# Reshaping a nanobody against acyl carrier protein

A phenylalanine flanked by two aspartates marks this site on acyl carrier protein from Pseudomonadota, placing an oily ring right beside negative charge. Nearby, a helix presents a valine, a lysine and a histidine. The binder is a nanobody, and every structure and binding effect described here is calculated, not measured.

Target sequence: MKAEQSEVVKIIHDANTQIDFDKLSPEIYLRDIGADSLDMMTILLGLQDKYGIEIPDEAVEKLNSVAAICDFINNT

Starting nanobody: QVQLVESGGGLVQPGRSLRLSCAASGYTYKIYYIAWYRQAPGKQRELVASIFGPIFTSYADSVKGRFTISRDNGKNTVYLQMNSLKPEDTAVYYCNVDDNDYWGQGTQVTVSS

Co-folded model of the target and the binder:
């Protein structure tokens, strides 16, 4: 399954309401527009569930934007 | 009351175009995610295209390059421009907001010689 940006953003939206979605763009850091550590954990759980993947601890800090998340999921 | 109204379907020959509209009303909150699905007889409903806000889009592989989803700024009206239609695009097309359980009646698209 290939990750597409609108579907990833939907997962982020369903996980947290603190992000200012009017400021969201593919490269912006989620933490810069309102995501906190709990939000990021909830987003990662949603991504794992949707795409059937396990996200290793060392990758968590790299999943900071919509584009980064899509790139991670779409790479082996 | 929440309402979803799909329109713009019809019977067309292969290679022609149709533009579907989805009007959502009665919602008391800002709608971010809107998607078009389709269901052919005997098949499961499948996601065709989605849009989050004004800029994040997604398309099924089978329609990439032929279909374009778009949205009026600040409105809950979404369009699906369907070009180069093929018989396999024949289905009832539905719009859905925020992946909820409410579905409208859909609009029939039939592509046949």

Residues are numbered sequentially along each chain, without an antibody numbering scheme. Each trial makes substitutions in the parent, the best design so far, and is judged against it.

## Trial 1

Tyr32 to Leu in CDR1, with Ile55 to Leu and Phe56 to Ile in CDR2, is predicted to be very damaging. In the parent, Tyr32 rests against the target's His13 and Phe21, while Phe56 covers Gln5, Ser6, Val9 and the Leu24 to Pro26 loop, which Ile55 only grazes. The variant has no reliable binding position. Smaller aliphatic side chains may not replace two broad rings, though no substitution is tested alone.

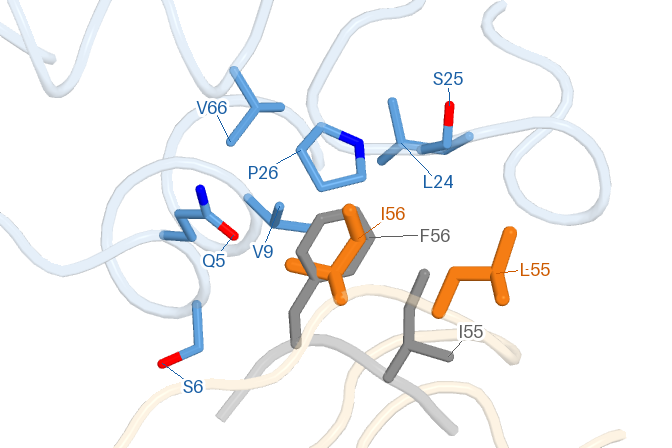
Phe56 to Ile and Ile55 to Leu near the target's Val9, Leu24 and Pro26, with old side chains gray, new ones orange and target residues blue. Here and below, any dashes link polar atoms that lie close in one sampled model; a bond that most other predictions lack is treated as absent in the text.

## Trial 2

With Tyr32 to Arg, Tyr33 to Glu and the CDR3 substitution Asn100 to Thr, the modelled interaction gets much weaker. The parent's Tyr33 hydrogen-bonds to the target's Glu7 and lies against Lys10, whereas Asn100 has no lasting contact. No dependable complex emerges, perhaps because charges replace two packing rings and Glu33 could repel Glu7.

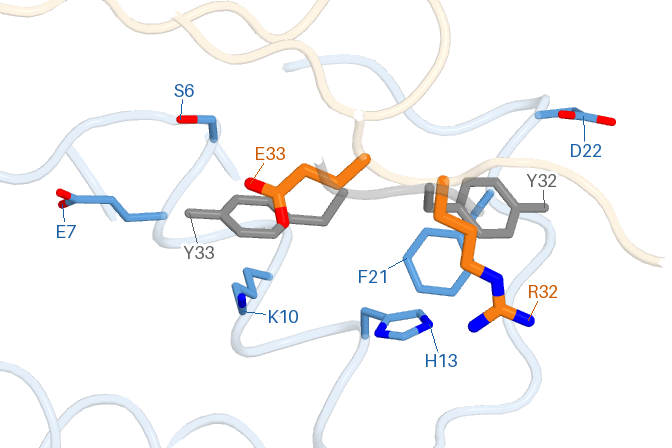
Tyr32 to Arg and Tyr33 to Glu beside the target's Glu7, Lys10, His13 and Phe21.

## Trial 3

Phe52 to Ile, in CDR2, is predicted to be advantageous, and the variant becomes the parent. The phenylalanine touches the target's Ser6, Val9, Lys10, His13 and Phe21, while isoleucine keeps Val9, Lys10 and Phe21.

Neighboring binder residues adjust. Tyr32 gains packing and a hydrogen bond with the target's Asp20, Tyr33 trades Glu7 for His13, and Ser50 loses its hydrogen bond to Ser6. A compact hydrophobic side chain seems to let the loops settle better, even though it touches less itself.

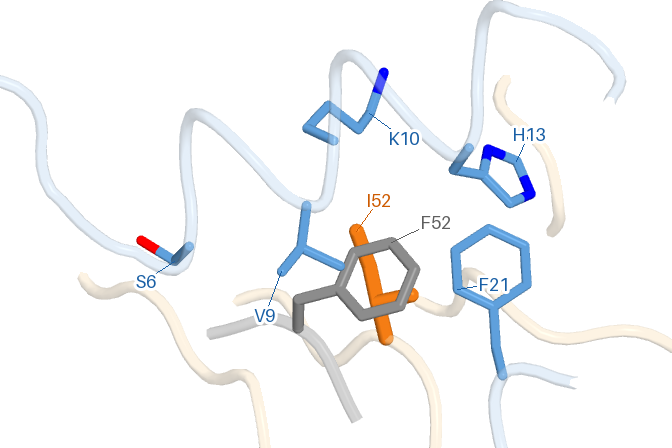
Phe52 to Ile among the target's Val9, Lys10, His13 and Phe21.

## Trial 4

Combining Tyr33 to Trp, Gly53 to Phe and Ile55 to Thr makes the modelled interaction far weaker. In the parent, Tyr33 leans on the target's Lys10 and His13, Gly53 skims Phe21 and Asp22, and Ile55 meets Ser25. The variant cannot be placed with confidence. Crowding is plausible, particularly where a ring replaces glycine.

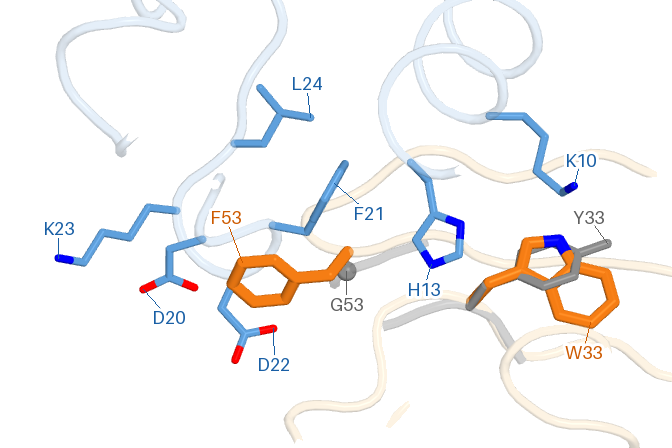
Tyr33 to Trp and Gly53 to Phe, overlaid on the parent's pose, near the target's Lys10, His13, Phe21 and Asp22.

## Trial 5

Tyr32 to Lys, Tyr33 to His and Asp98 to Tyr are together predicted to be severely damaging. They alter the parent's contacts with the target's Asp20 to Asp22 stretch, its packing on Lys10 and His13, and the hydrogen bond from CDR3's Asp98 to His13. Lysine might seem suited to the target's aspartates, but this combination yields no trustworthy arrangement.

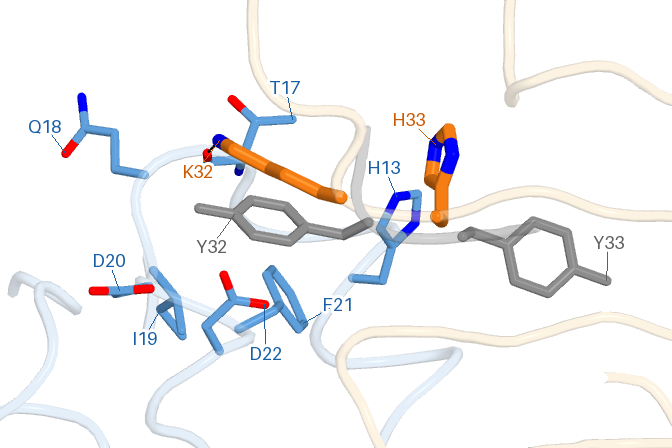
Tyr32 to Lys and Tyr33 to His near the target's His13, Asp20, Phe21 and Asp22.

## Trial 6

Tyr32 to Asp alone is predicted to be tolerated, with essentially no change, so the parent stays. Aspartate still touches the target's Phe21, but gives up the hydrogen bond to Asp20 and brings a like charge near Asp22. The contacts do not explain why this costs so little. The ring appears dispensable, which cautions against blaming the earlier setbacks on its loss alone.

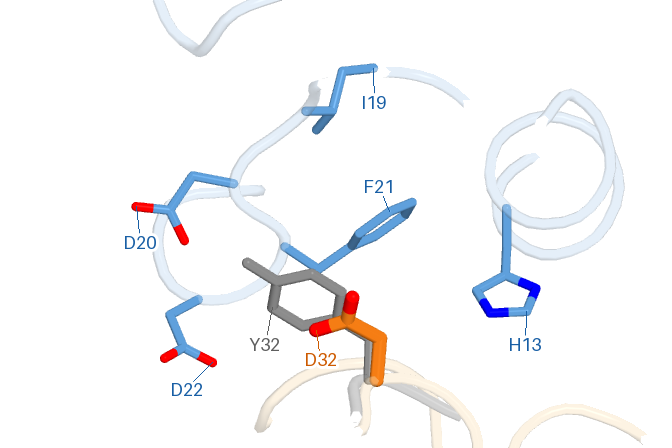
Tyr32 to Asp facing the target's Asp20, Phe21 and Asp22.

## Trial 7

After Gly53 to Thr, Phe56 to Arg and Asp98 to Glu, the modelled interaction is much weaker. The parent's Phe56 covers the target's Val9, Leu24, Ser25 and Pro26, a largely nonpolar surface that offers arginine little. Threonine also adds bulk near Phe21, while glutamate lengthens the partner of His13. With the variant's position uncertain, these effects cannot be separated.

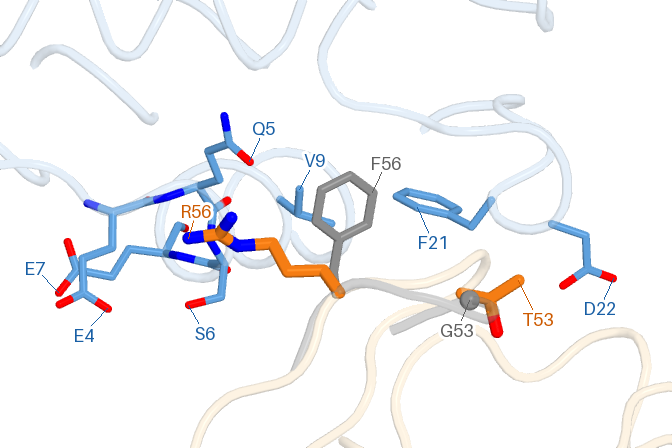
Phe56 to Arg and Gly53 to Thr, overlaid on the parent's pose, with the target's Gln5, Ser6, Val9 and Phe21.

## Trial 8

Three CDR1 substitutions, Lys30 to Phe, Tyr32 to Trp and Tyr33 to Asn, are predicted to be highly damaging. Phenylalanine cannot maintain Lys30's salt bridge with the target's Asp22. Tryptophan adds bulk beside Phe21, and asparagine offers Lys10 and His13 less surface. Any of these could explain why no convincing complex forms.

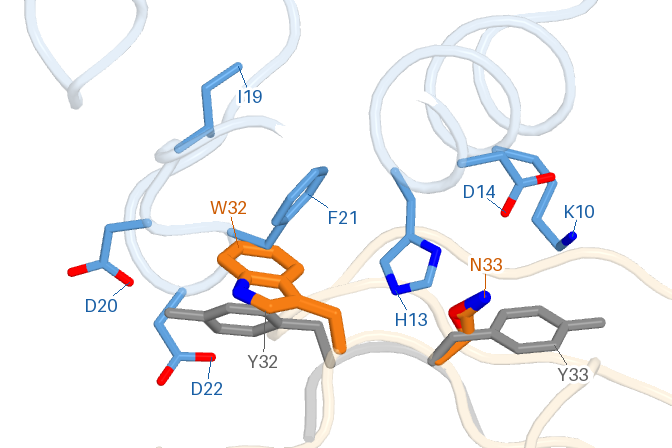
Tyr32 to Trp and Tyr33 to Asn, overlaid on the parent's pose, near the target's Lys10, His13 and Phe21.

## Trial 9

With Tyr32 to Asp, Tyr33 to Leu and Pro54 to Arg, the modelled interaction gets stronger, and all three are carried forward. Asp32 keeps contact with the target's Phe21, Leu33 holds His13 but not Lys10, and Arg54 lies against Asp22, as proline did.

Since Asp32 was neutral alone, the gain probably involves one or both of its companions. Leucine preserves nonpolar packing, and arginine brings positive charge to an acidic patch, although no salt bridge appears.

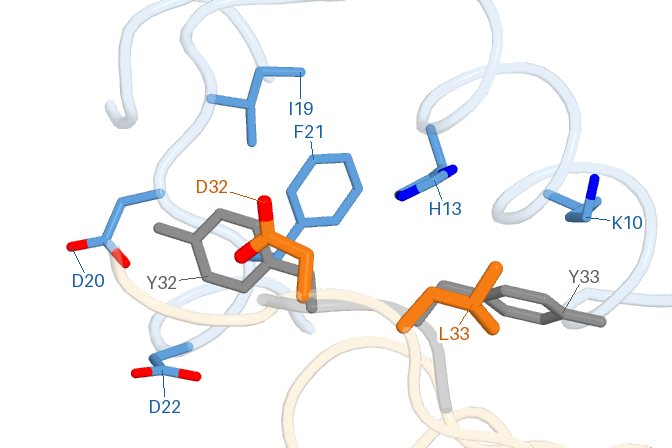
Tyr32 to Asp and Tyr33 to Leu beside the target's Lys10, His13 and Phe21.

## Trial 10

Leu33 to Thr, Gly53 to Val and Phe56 to Tyr leave the modelled interaction far weaker. Threonine shortens the side chain resting on the target's His13, valine adds a branch near Phe21, and tyrosine puts a hydroxyl on the ring covering Val9 and Pro26. The nanobody finds no well-defined position, and the cause could be any of the three.

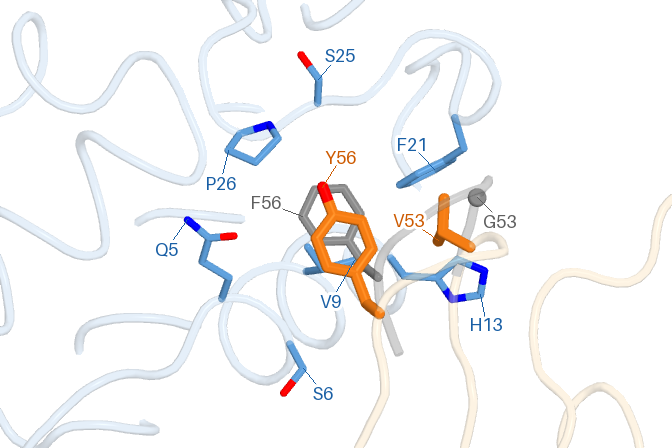
Phe56 to Tyr and Gly53 to Val with the target's Val9, Phe21, Ser25 and Pro26.

## Trial 11

Gly53 to Arg, on its own, is predicted to be very damaging. Glycine only brushes the target's Phe21 and Asp22, and arginine might be expected to pair with that aspartate, yet no credible complex remains. There may be no room for a side chain, or CDR2 may need a backbone shape that glycine adopts easily. Either would fit every earlier variant at this position.

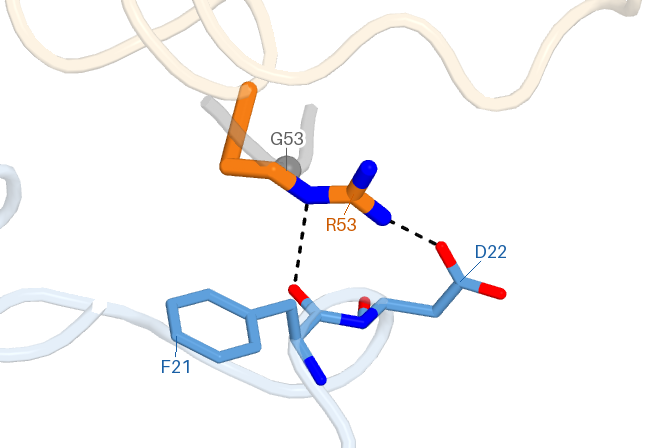
Gly53 to Arg next to the target's Phe21 and Asp22.

## Trial 12

The modelled interaction weakens sharply with Ile52 to Leu, Gly53 to Asp and Arg54 to Ser. Leucine reshapes the side chain seated on the target's Val9, Lys10 and Phe21, while the other two replace a positive charge with a negative one near Asp22. The binding position is unresolved. Losing glycine could suffice, so this says little about leucine.

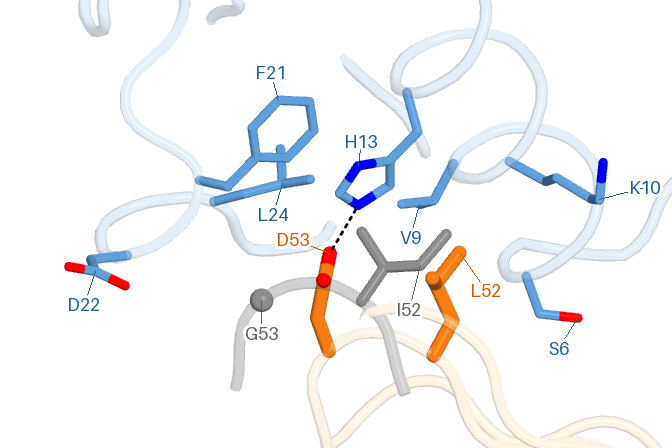
Ile52 to Leu and Gly53 to Asp near the target's Val9, Lys10, Phe21 and Asp22.

## Trial 13

Asp32 to Glu, Gly53 to Thr and Asp98 to Leu are predicted to be strongly damaging as a set. Glutamate lengthens the acid beside the target's Phe21, and leucine's side chain cannot replace Asp98's hydrogen bond to His13. As with each previous replacement of Gly53, the model gives no reliable placement.

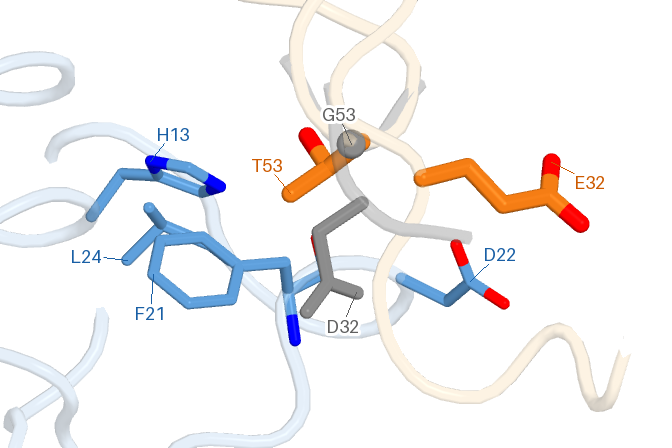
Asp32 to Glu and Gly53 to Thr, overlaid on the parent's pose, near the target's His13, Phe21 and Asp22.

## Trial 14

Tyr29 to Gly, Thr57 to Val and Asp98 to Glu are predicted to be advantageous, giving a new parent. Binder position 29 has no persistent target contact before or after, and position 57 still only grazes Ser6. Glu98 keeps the hydrogen bond to the target's His13 and now also packs against it, while the binder's Asp32 sits near the like-charged Asp22.

Glutamate's extra reach is the most visible explanation, but it is not isolated. Its presence here suggests that the other substitutions drove the loss in trial 7.

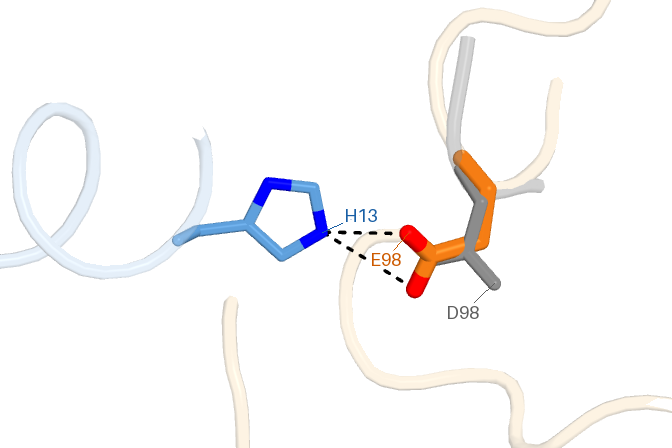
Asp98 to Glu beside the target's His13.

## Trial 15

With Leu33 to Asp, Arg54 to His and Asp99 to Tyr, the modelled interaction becomes much weaker. In this parent, Leu33 touches the target's Lys10 and His13, Arg54 hydrogen-bonds to the backbone of Asp22, and Asp99 forms a salt bridge with Lys10. Tyrosine would remove a like charge near the target's Asp14, but sacrifices that bridge. Disturbing all these contacts may be why no clear binding position survives.

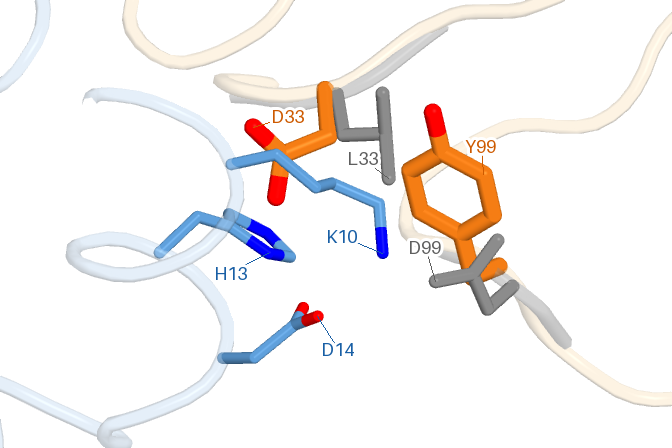
Leu33 to Asp and Asp99 to Tyr, overlaid on the parent's pose, with the target's Lys10, His13 and Asp14.

## Trial 16

Lys30 to Thr, Leu33 to Ala and Phe56 to Val are predicted to be heavily damaging. Thr30 loses the salt bridges to the target's Asp20 and Asp22, and Ala33 keeps His13 but not Lys10. Val56 merely brushes Ser6, where phenylalanine spanned Gln5, Val9 and Leu24 to Pro26.

The nanobody shifts. Its Ile55 moves from Ser25 onto Val9 and Leu24, Glu98 stops packing on His13, and Asp99 loses its bridge to Lys10. Shrinking these side chains together appears to loosen the whole interface.

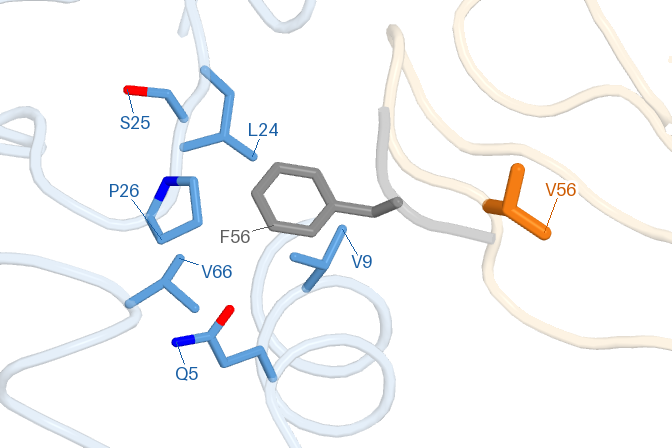
Phe56 to Val against the target's Gln5, Val9, Leu24 and Pro26.

## The best design

The design from trial 14 is the best overall. It combines the substitutions of trials 3, 9 and 14, has a confidently modelled interface, and is predicted to bind far more strongly than the starting nanobody.

Final nanobody: QVQLVESGGGLVQPGRSLRLSCAASGYTGKIDLIAWYRQAPGKQRELVASIIGRIFVSYADSVKGRFTISRDNGKNTVYLQMNSLKPEDTAVYYCNVEDNDYWGQGTQVTVSS

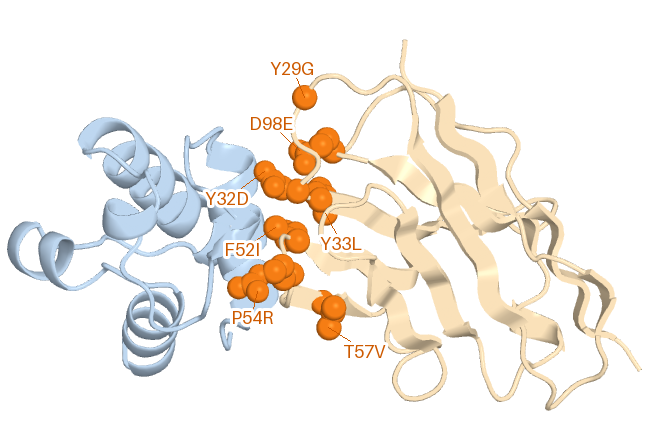
The final complex, with the target pale blue, the binder pale orange and side chains that differ from the start as orange spheres.

## What this target wants

The predictions favor a hydrophobic center in CDR2: compact isoleucine at binder position 52 against the target's Val9, Lys10, His13 and Phe21, followed by glycine at 53. Both preferences have support from single substitutions. Phenylalanine at 56 covers Val9 and the Leu24 to Pro26 loop, and every variant replacing it fares much worse, though always alongside other changes.

Around that center, the favored design matches the target's polar groups. The binder's Lys30 pairs with Asp20 and Asp22, Arg54 reaches the Asp22 backbone, Glu98 holds His13, and Asp99 pairs with Lys10. Leucine suits position 33, against Lys10 and His13, while 32 accepts tyrosine or aspartate.

The models argue against adding a side chain at 53, stripping away the ring at 56 together with the salt bridges, or choosing a residue only because an opposite charge lies nearby.